The target, large ribosomal subunit protein bL25: MTIEIQAQQRADQGSSASRRLRRAGVVPGVVYGAGKAAVAISFDHNTLYYALQKEGFHSSILNLVIDGATEQVFVRDVQMHAFKPQVQHIDFQRVDANTVIEAKVPFKFINGEISPAVKMNGKIIGHLLNAAVVRCLPANLPAAIEVDLSTLVAGESVHLSSIKLPEGVEFASLRSGKDLSVARA

The starting binder, a nanobody: QVQLVESGGGLVQAGGSLRLSCTASGRTSSIGAMAWFRQAPGKERDRVSAIHWIFGKTWYHDSVKGRFTISRDNAKNTVYLQMNSLKPEDTAVYYCAAYVFSGRSPGGFDLYWGQGTQVTVSS

The two are predicted to dock like this:
Amino acid sequence: MTIEIQAQQRADQGSSASRRLRRAGVVPGVVYGAGKAAVAISFDHNTLYYALQKEGFHSSILNLVIDGATEQVFVRDVQMHAFKPQVQHIDFQRVDANTVIEAKVPFKFINGEISPAVKMNGKIIGHLLNAAVVRCLPANLPAAIEVDLSTLVAGESVHLSSIKLPEGVEFASLRSGKDLSVARA
Amino acid sequence: QVQLVESGGGLVQAGGSLRLSCTASGRTSSIGAMAWFRQAPGKERDRVSAIHWIFGKTWYHDSVKGRFTISRDNAKNTVYLQMNSLKPEDTAVYYCAAYVFSGRSPGGFDLYWGQGTQVTVSS
């Protein structure tokens, strides 16, 4: 089931307009990309905030409904107040089926409890990274990346290069030559 | 509708460490953020640190950056404040607070308070 978000197009732009909207309980935002002009949009704060809490919101393609017309998008950026639970701004990027995207995808660690590190040596497995940036076409974007810890031995680490990814998906940091550690026993 | 219980306060020597805990109960599903405040005698209650409940974004007052770490365990409805390199100036009553969404207005929230826990740092 694809997450759907209701927005309204707005004419007002700029810092002054954004401050006025936020005072009224409305979150300003923008949608851009796919070779189309950027469109300024707005959201009811509480409705948007609850949508942001849904699992997979940041790692999935969303249906953004702007005044009744639907666009497929993904979240590019969310600006939160420093300490209040208030959204200040949200950016969406339109899905272009032929353009590679980069998105941060969470890890799902499985089978750690049956690993040699835990069963034989009583180790606690440390999760060094809980998410990673992937590159893929939009259709290939996974909701999460499974990390199977069943073979992890005490004193060893799982690196990005050892994680099996779905077809068409790669880690952005590996392209730059950085093989980061994800978990360690 | 939200009750907060702090623990972990006490007396510690300068340079030492303490870990504060705060457990939320009641209607906790509407908590958007939690924070630690402190109040020294004769002074106003000041925000020390905060953490967004779902998003995990943290905030620290400049006076505690690098020494204090806020964290959360959502499964236990608990927020922690690890206080390292404590100074006599950190002596205060520490209060847990919860920012709880109000259904009455867009972006609105109510601030709920715990009873406080005393932290005393001796020189």
């Amino acid at each position: 089931m694809t997450i759907e978000i209701q927005a309204q197009q707005r004419a007002d732009q700029g810092s002054s307009a954004s401050r006025r909207l936020r005072r009224a309980g409305v979150v300003p935002g923008v949608v851009y990309g796919a070779g189309k002009a950027a469109v300024a949009i707005s959201f009811d704060h509480n409705t948007l905030y609850y949508a942001l809490q849904k699992e997979g919101f940041h790692s999935s393609i969303l249906n953004l409904v702007i005044d009744g017309a639907t666009e497929q998008v993904f979240v590019r950026d969310v600006q939160m107040h420093a300490f209040k639970p208030q959204v200040q701004h949200i950016d969406f990027q339109r899905v272009d089926a032929n353009t590679v995207i980069e998105a941060k995808v969470p890890f799902k660690f499985i089978n750690g409890e049956i690993s040699p590190a835990v069963k034989m040596n009583g180790k606690i497995i440390g999760h060094l990274l809980n998410a990673a940036v992937v590159r893929c076409l939009p259709a290939n974007l996974p909701a999460a990346i499974e990390v199977d810890l069943s073979t992890l031995v005490a004193g060893e680490s799982v690196h990005l290069s050892s994680i099996k990814l779905p077809e068409g998906v790669e880690f952005a940091s590996l392209r730059s030559g950085k093989d980061l550690s994800v978990a360690r026993a | 509708q939200v009750q907060l219980v702090e623990s972990g306060g006490g007396l510690v020597q300068a340079g030492g460490s303490l870990r504060l805990s705060c457990t939320a109960s009641g209607r906790t599903s509407s908590i958007g953020a939690m924070a630690w405040f402190r109040q020294a005698p004769g002074k106003e209650r000041d925000r020390v640190s905060a953490i967004h409940w779902i998003f995990g974004k943290t905030w620290y007052h400049d006076s505690v950056k690098g020494r204090f770490t806020i964290s959360r365990d959502n499964a236990k409805n608990t927020v922690y404040l690890q206080m390292n390199s404590l100074k006599p100036e950190d002596t205060a009553v520490y209060y847990c607070a919860a920012y709880v969404f109000s259904g009455r207005s867009p972006g609105g929230f109510d601030l709920y308070w715990g009873q406080g826990t005393q932290v005393t740092v001796s020189s």

The site spanned a target helix bearing Asn46, Tyr49, Leu52 and Gln53, a strand bearing Met80, and the loop from His81 to Gln86. The binder's CDR2 covered target Met80 through Phe83, while CDR3 reached both the helix and the end of that loop. All structures and binding effects were computed, and none was measured. Numbering is sequential along each chain and follows no antibody scheme.

The first design combined H52F and F55N in CDR2. Binder His52 had touched target Met80, Ala82 and Phe83 and hydrogen-bonded to the backbone of His81 and Lys84; Phe55 had rested against target Leu52, His58 and Met80. Of the two, the starting design and this variant, the better predicted binder was the starting design, which remained the incumbent. The variant could not be placed reliably, but losing both a hydrogen-bonding side chain and a hydrophobic contact was a plausible cost.

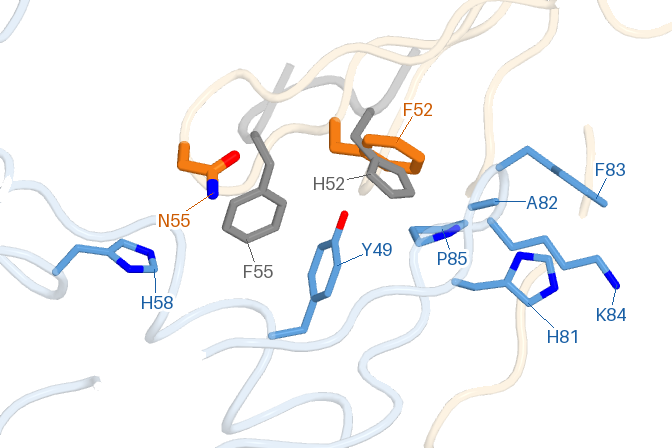
H52F and F55N, with old side chains gray, new ones orange, and target residues including His58, His81 and Lys84 blue. In every panel, a dashed line is a polar contact in that particular model; only those that persist from model to model count as bonds in the text.

Next came H52Q alone, replacing the same histidine at the target loop. The predicted direction of binding was upward, and the variant became the incumbent. Gln52 kept both backbone hydrogen bonds and the contact with target Met80. Binder Ile54 took over from Phe55 against Met80, and Phe55 reached target Lys104 and Ala131. The flexible amide may have met the loop's backbone with better geometry than the ring had.

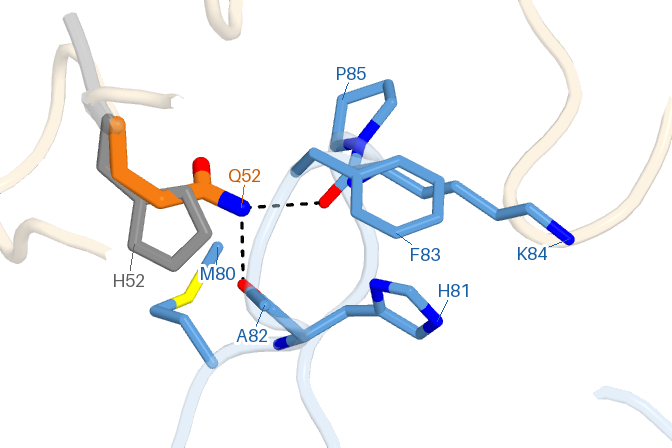
H52Q beside target Met80 through Pro85, with the old binder overlaid on the new pose.

Q52S, F101I and F109L changed that glutamine and two CDR3 rings. Phe101 had contacted target Asn46, Tyr49, Tyr50 and Pro85, and Phe109 target Lys84 and Pro85. The predicted advantage went to the incumbent, by a wide margin. No dependable complex emerged. Serine was perhaps too short to bridge the loop's backbone, although its effect could not be separated from the others.

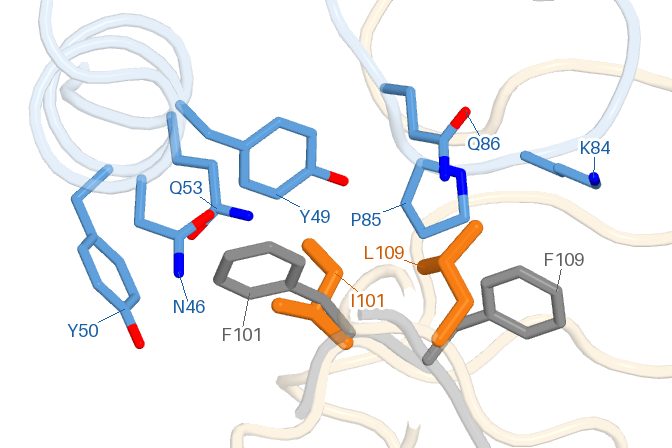
F101I and F109L, overlaid on the earlier pose near target Tyr49, Tyr50, Lys84 and Pro85.

F101L was paired with G107L. Phe101 lay between the target's helix and Pro85, and the Gly107 backbone hydrogen-bonded to target His45, Asn46 and Gln86. The pair was predicted to leave the nanobody less able to bind. Leu101 still touched target Tyr49, Tyr50 and Pro85, whereas Leu107 kept only the bond to Gln86. A side chain at 107 may have disturbed the backbone's close approach to the helix.

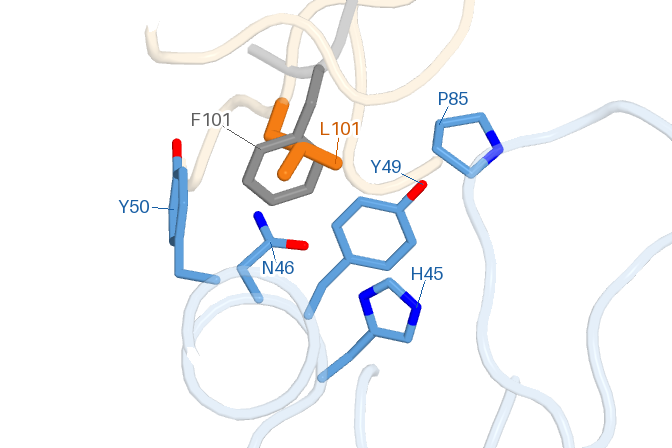
F101L among target Asn46, Tyr49, Tyr50 and Pro85.

G32E, F101M and F109L altered a CDR1 glycine that grazed target Tyr49 and Pro85, along with both phenylalanines touching that proline. With these in the sequence, affinity was expected to be much lower. The binding mode was uncertain, but a charged glutamate could have been hard to fit beside those largely nonpolar rings.

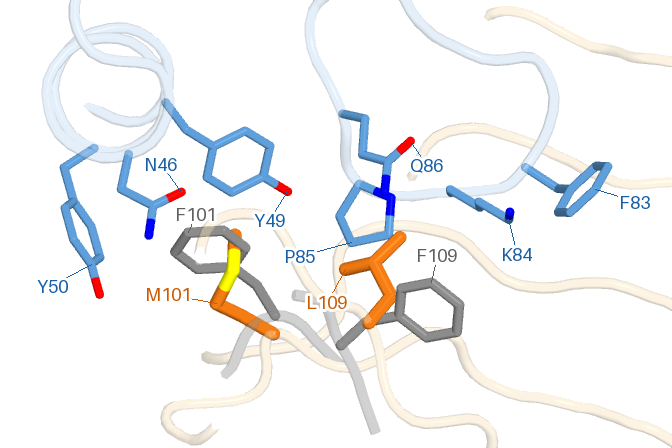
F101M and F109L, overlaid on the earlier pose near target Tyr49, Tyr50, Lys84 and Pro85.

Another design carried A50V, Y99F and P106E. Ala50 had sat against target Phe83, Tyr99 against target Phe83, Lys84 and Pro85, and Pro106 against target Gly25. Relative to the incumbent, it was predicted to bind far worse. Without a trustworthy structure, crowding by valine, loss of the tyrosine hydroxyl and the new charge all remained possible causes.

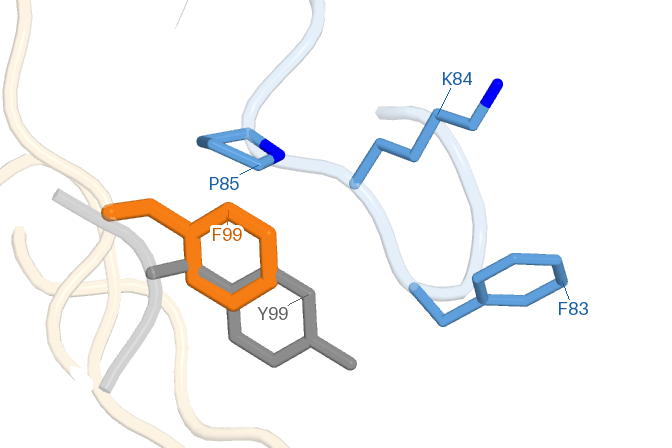
Y99F beside target Phe83, Lys84 and Pro85.

G56K replaced a CDR2 glycine that only brushed target Asn130. Between this variant and the incumbent, the predictions preferred the incumbent. Lys56 found no lasting partner. Elsewhere, binder Gly32, Ala33 and Ile54 gained contacts, while framework Arg72 and Tyr80 lost theirs with target His127 and Ile124. These mixed changes did not clearly explain the result.

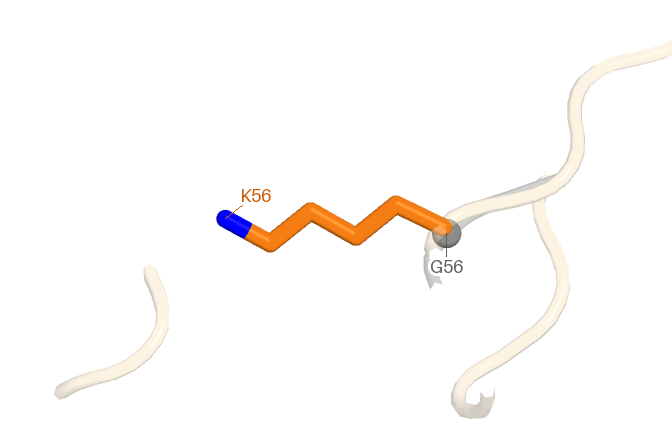
G56K, with the old binder overlaid on the new pose and no target residue near enough to draw.

S105Y changed a CDR3 serine whose backbone hydrogen-bonded to target Asn46. Computed binding moved sharply downward. The variant had no reliable placement, but this single substitution suggested that a bulky ring did not fit this stretch of CDR3, even though the original contact ran through the backbone.

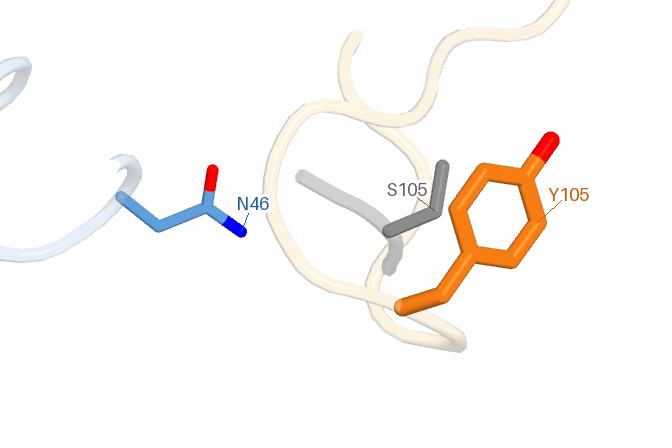
S105Y beside target Asn46.

I54L and P106S came together. Ile54 had touched target Tyr49 and Met80, and Pro106 only target Gly25. Against the incumbent, the modelled advantage went to the variant, and both substitutions were carried forward with H52Q. Leu54 added target Leu52 and Gln53 to the existing contacts. Ser106 hydrogen-bonded to target Asp44 and to the backbone of His45 and Asn46. A small hydroxyl suits the start of a helix, where backbone amides lack partners, and leucine's branching may have fitted the helix face better. Either or both could have supplied the gain.

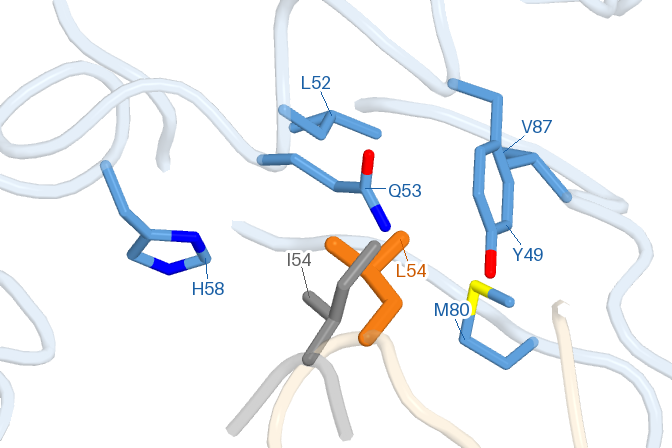
I54L among target Tyr49, Leu52, Gln53 and Met80.

F101L, G103P and F109L followed, all in CDR3. Phe101 had lain against target Tyr49, Tyr50 and Pro85, and Phe109 against target Lys84 and Gln86; Gly103 had no consistent partner. The trio was predicted to leave the nanobody better able to bind, and this design became the incumbent. Leu101 kept the ring's partners, Leu109 added target Pro85, and Pro103 still lacked a stable contact. Binder Ser30 gained a hydrogen bond to target Tyr50, and Lys57 one to the backbone of target His81. The leucines may have allowed closer seating, and proline may have stiffened CDR3. Both leucines had appeared in losing designs, so those losses had been a poor guide to them individually.

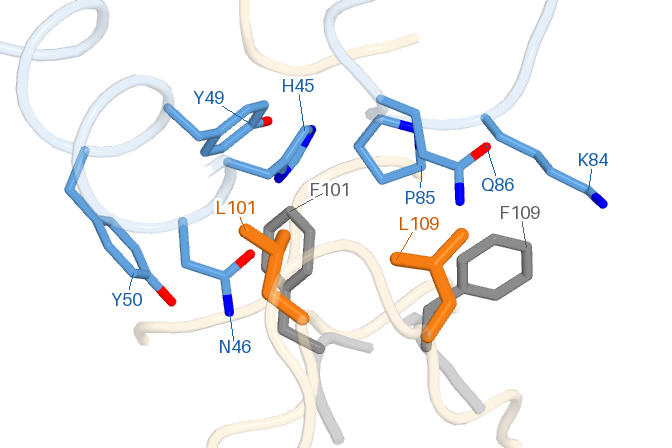
F101L and F109L near target Tyr49, Tyr50, Lys84, Pro85 and Gln86.

G32S and F55M altered a glycine whose backbone now hydrogen-bonded to target Tyr49 and a ring lying on target His58, Val78 and Met80. Once both were in place, predicted affinity was far lower. No convincing arrangement was found; serine might have crowded CDR1, or methionine might have covered the patch less well than a flat ring.

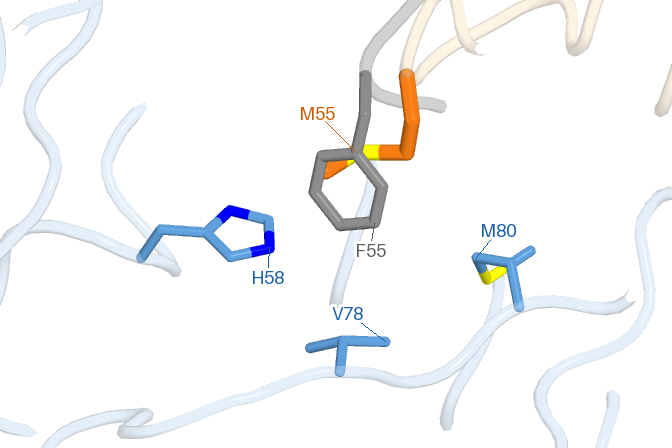
F55M, overlaid on the earlier pose beside target His58, Val78 and Met80.

G108D changed a CDR3 glycine with no persistent target contact. The variant was expected to bind about as well as the incumbent, which was retained. Asp108 found no regular partner either, suggesting that the charge was tolerated but had nothing to engage.

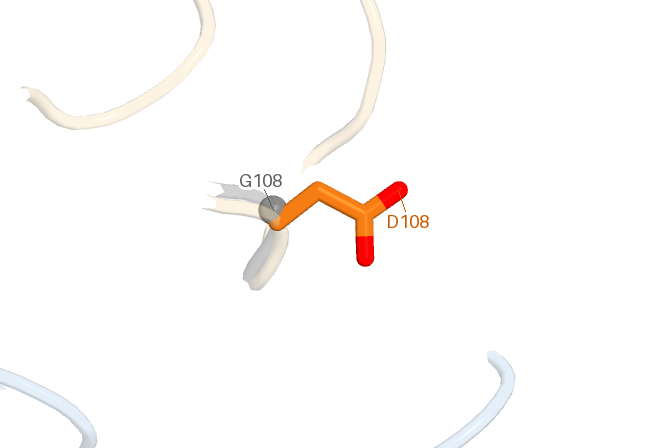
G108D, with no target residue near enough to draw.

Y99I, S102T and L109S were tried together. Tyr99 and Leu109 had both touched target Lys84 and Pro85, with Leu109 also reaching Gln86, and the Ser102 backbone had bonded to target Asn46. Of the two designs, the incumbent was by far the better predicted binder. The variant's contacts could not be established, but thinner packing around the target loop was a likely contributor.

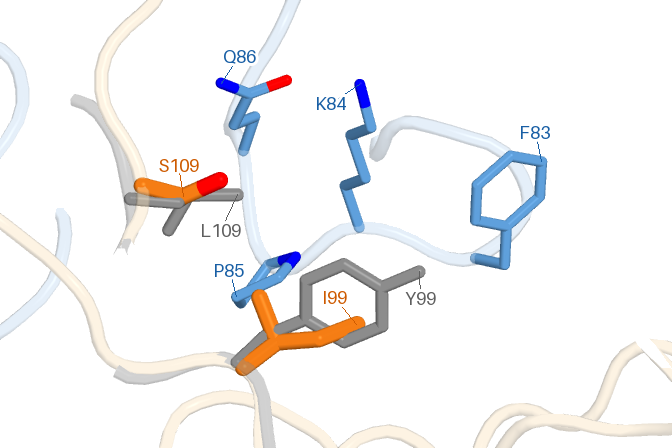
L109S and Y99I, overlaid on the earlier pose beside target Phe83 through Gln86.

L101F, S102T and S106P acted along the target helix. Leu101 had touched target Tyr49, Tyr50 and Pro85, Ser102 had bonded to target Asn46, and Ser106 to target Asp44, His45 and Asn46. The computed comparison strongly favored the incumbent. Phe101 kept its position's contacts and added target His45, but Thr102 only skimmed target Asn46 and Pro106 only target Ala24. Binder Ser30 and Gly107 also lost hydrogen bonds. The larger ring apparently could not offset the missing polar network.

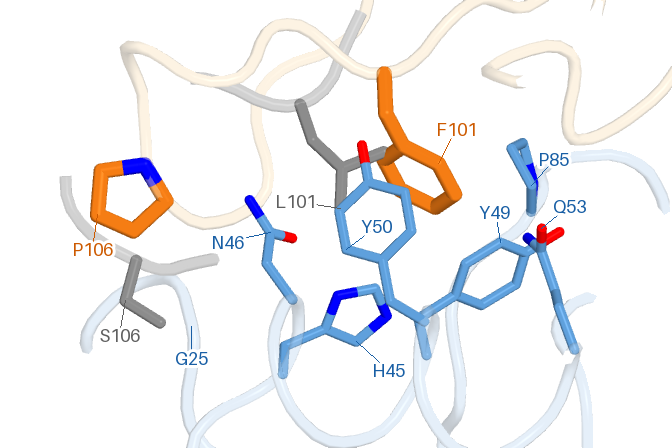
L101F and S106P near target Gly25, His45, Asn46, Tyr49 and Tyr50.

S106P was also combined with L109Y, replacing the serine at the start of the target helix and the leucine on target Lys84 through Gln86. Predicted binding fell steeply. Pro106 touched target Gly25 without the serine's hydrogen bonds, and Tyr109 kept target Lys84 and Pro85 but lost Gln86. Two large losses sharing S106P pointed to the value of Ser106, although neither isolated it.

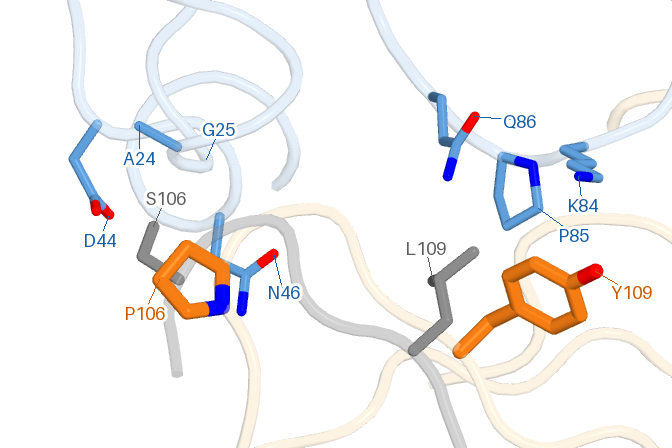
S106P and L109Y near target Gly25, Asp44, Asn46, Lys84 and Pro85.

G32R alone replaced the glycine whose backbone bonded to target Tyr49. It was predicted to leave the nanobody much less able to bind. No credible complex was obtained. Together with the glutamate and serine designs, this suggested that position 32 had little room for a side chain or needed glycine's backbone freedom.

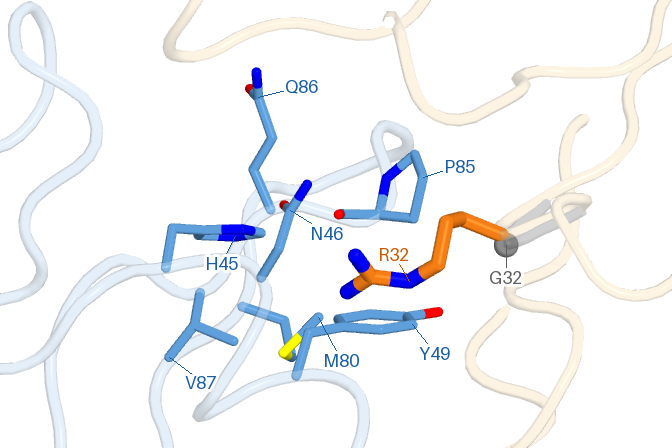
G32R, overlaid on the earlier pose among target His45, Tyr49, Met80 and Pro85.

L54N, F55I and Y99S changed three packing residues. Leu54 had met target Tyr49, Leu52, Gln53 and Met80, Phe55 target His58, Val78 and Met80, and Tyr99 target Lys84 and Pro85. With all three installed, expected affinity was much lower. The structure was unresolved, but smaller or more polar side chains probably gave up hydrophobic coverage of both patches.

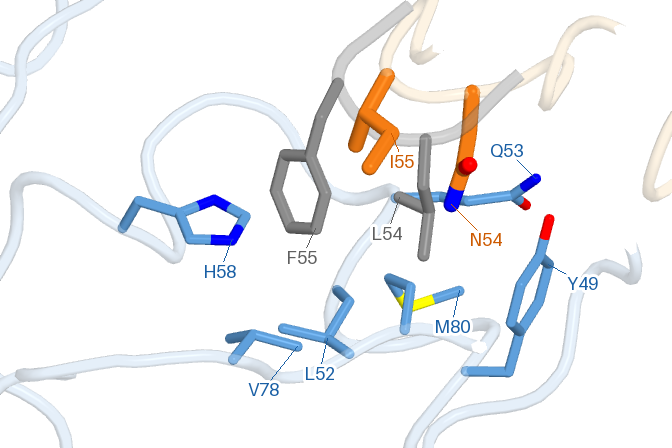
L54N and F55I, overlaid on the earlier pose near target Tyr49, Leu52, His58, Val78 and Met80.

F55Y, K57R and Y99D changed the same two aromatics plus Lys57, which had touched target Ala82 and hydrogen-bonded to the backbone of Met80 and His81. Relative to the incumbent, the variant was predicted to bind far worse. Its placement was too uncertain to assign a cause, though any attraction between Asp99 and target Lys84 evidently did not rescue it.

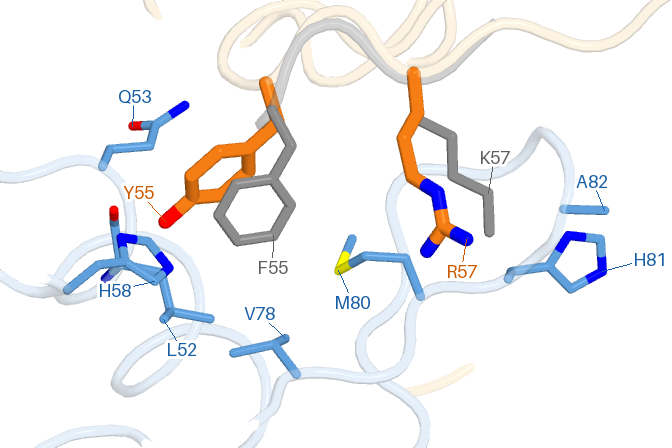
F55Y and K57R near target His58, Val78, Met80, His81 and Ala82.

The best design overall carried H52Q, I54L, F101L, G103P, P106S and F109L: QVQLVESGGGLVQAGGSLRLSCTASGRTSSIGAMAWFRQAPGKERDRVSAIQWLFGKTWYHDSVKGRFTISRDNAKNTVYLQMNSLKPEDTAVYYCAAYVLSPRSSGGLDLYWGQGTQVTVSS

It was predicted to bind far better than the start, with moderate confidence in its modelled interface.

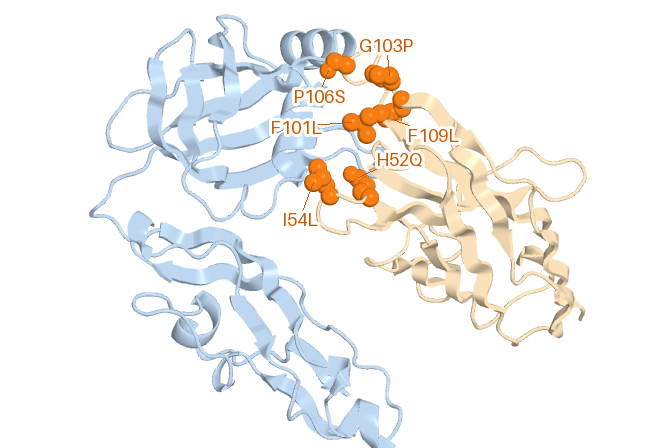
The whole final complex, with the target pale blue, the binder pale orange, and side chains that differ from the start as orange spheres.

The predictions favored a binder that hydrogen-bonded to the target's exposed backbone in two places. Glutamine at binder position 52, the only improvement isolated by a single substitution, engaged target His81 and Lys84, with binder Lys57 bonding nearby. Serine at 106 engaged target Asp44 and the start of the helix, supported by the backbones of binder Ser102 and Gly107. Around these bonds, the preferred packing came from binder Leu54 and Phe55 at target Met80, from binder Tyr99, Leu101 and Leu109 at target Pro85, and from binder Arg47, Ala50 and Trp59 at target Phe83.

The predictions also favored keeping binder Gly32, Gly56 and Ser105, where single bulky substitutions each did harm, while position 108 tolerated aspartate. They argued against returning to proline at 106 or replacing Phe55, Tyr99 or Gly107, although those warnings rested on designs with several substitutions at once.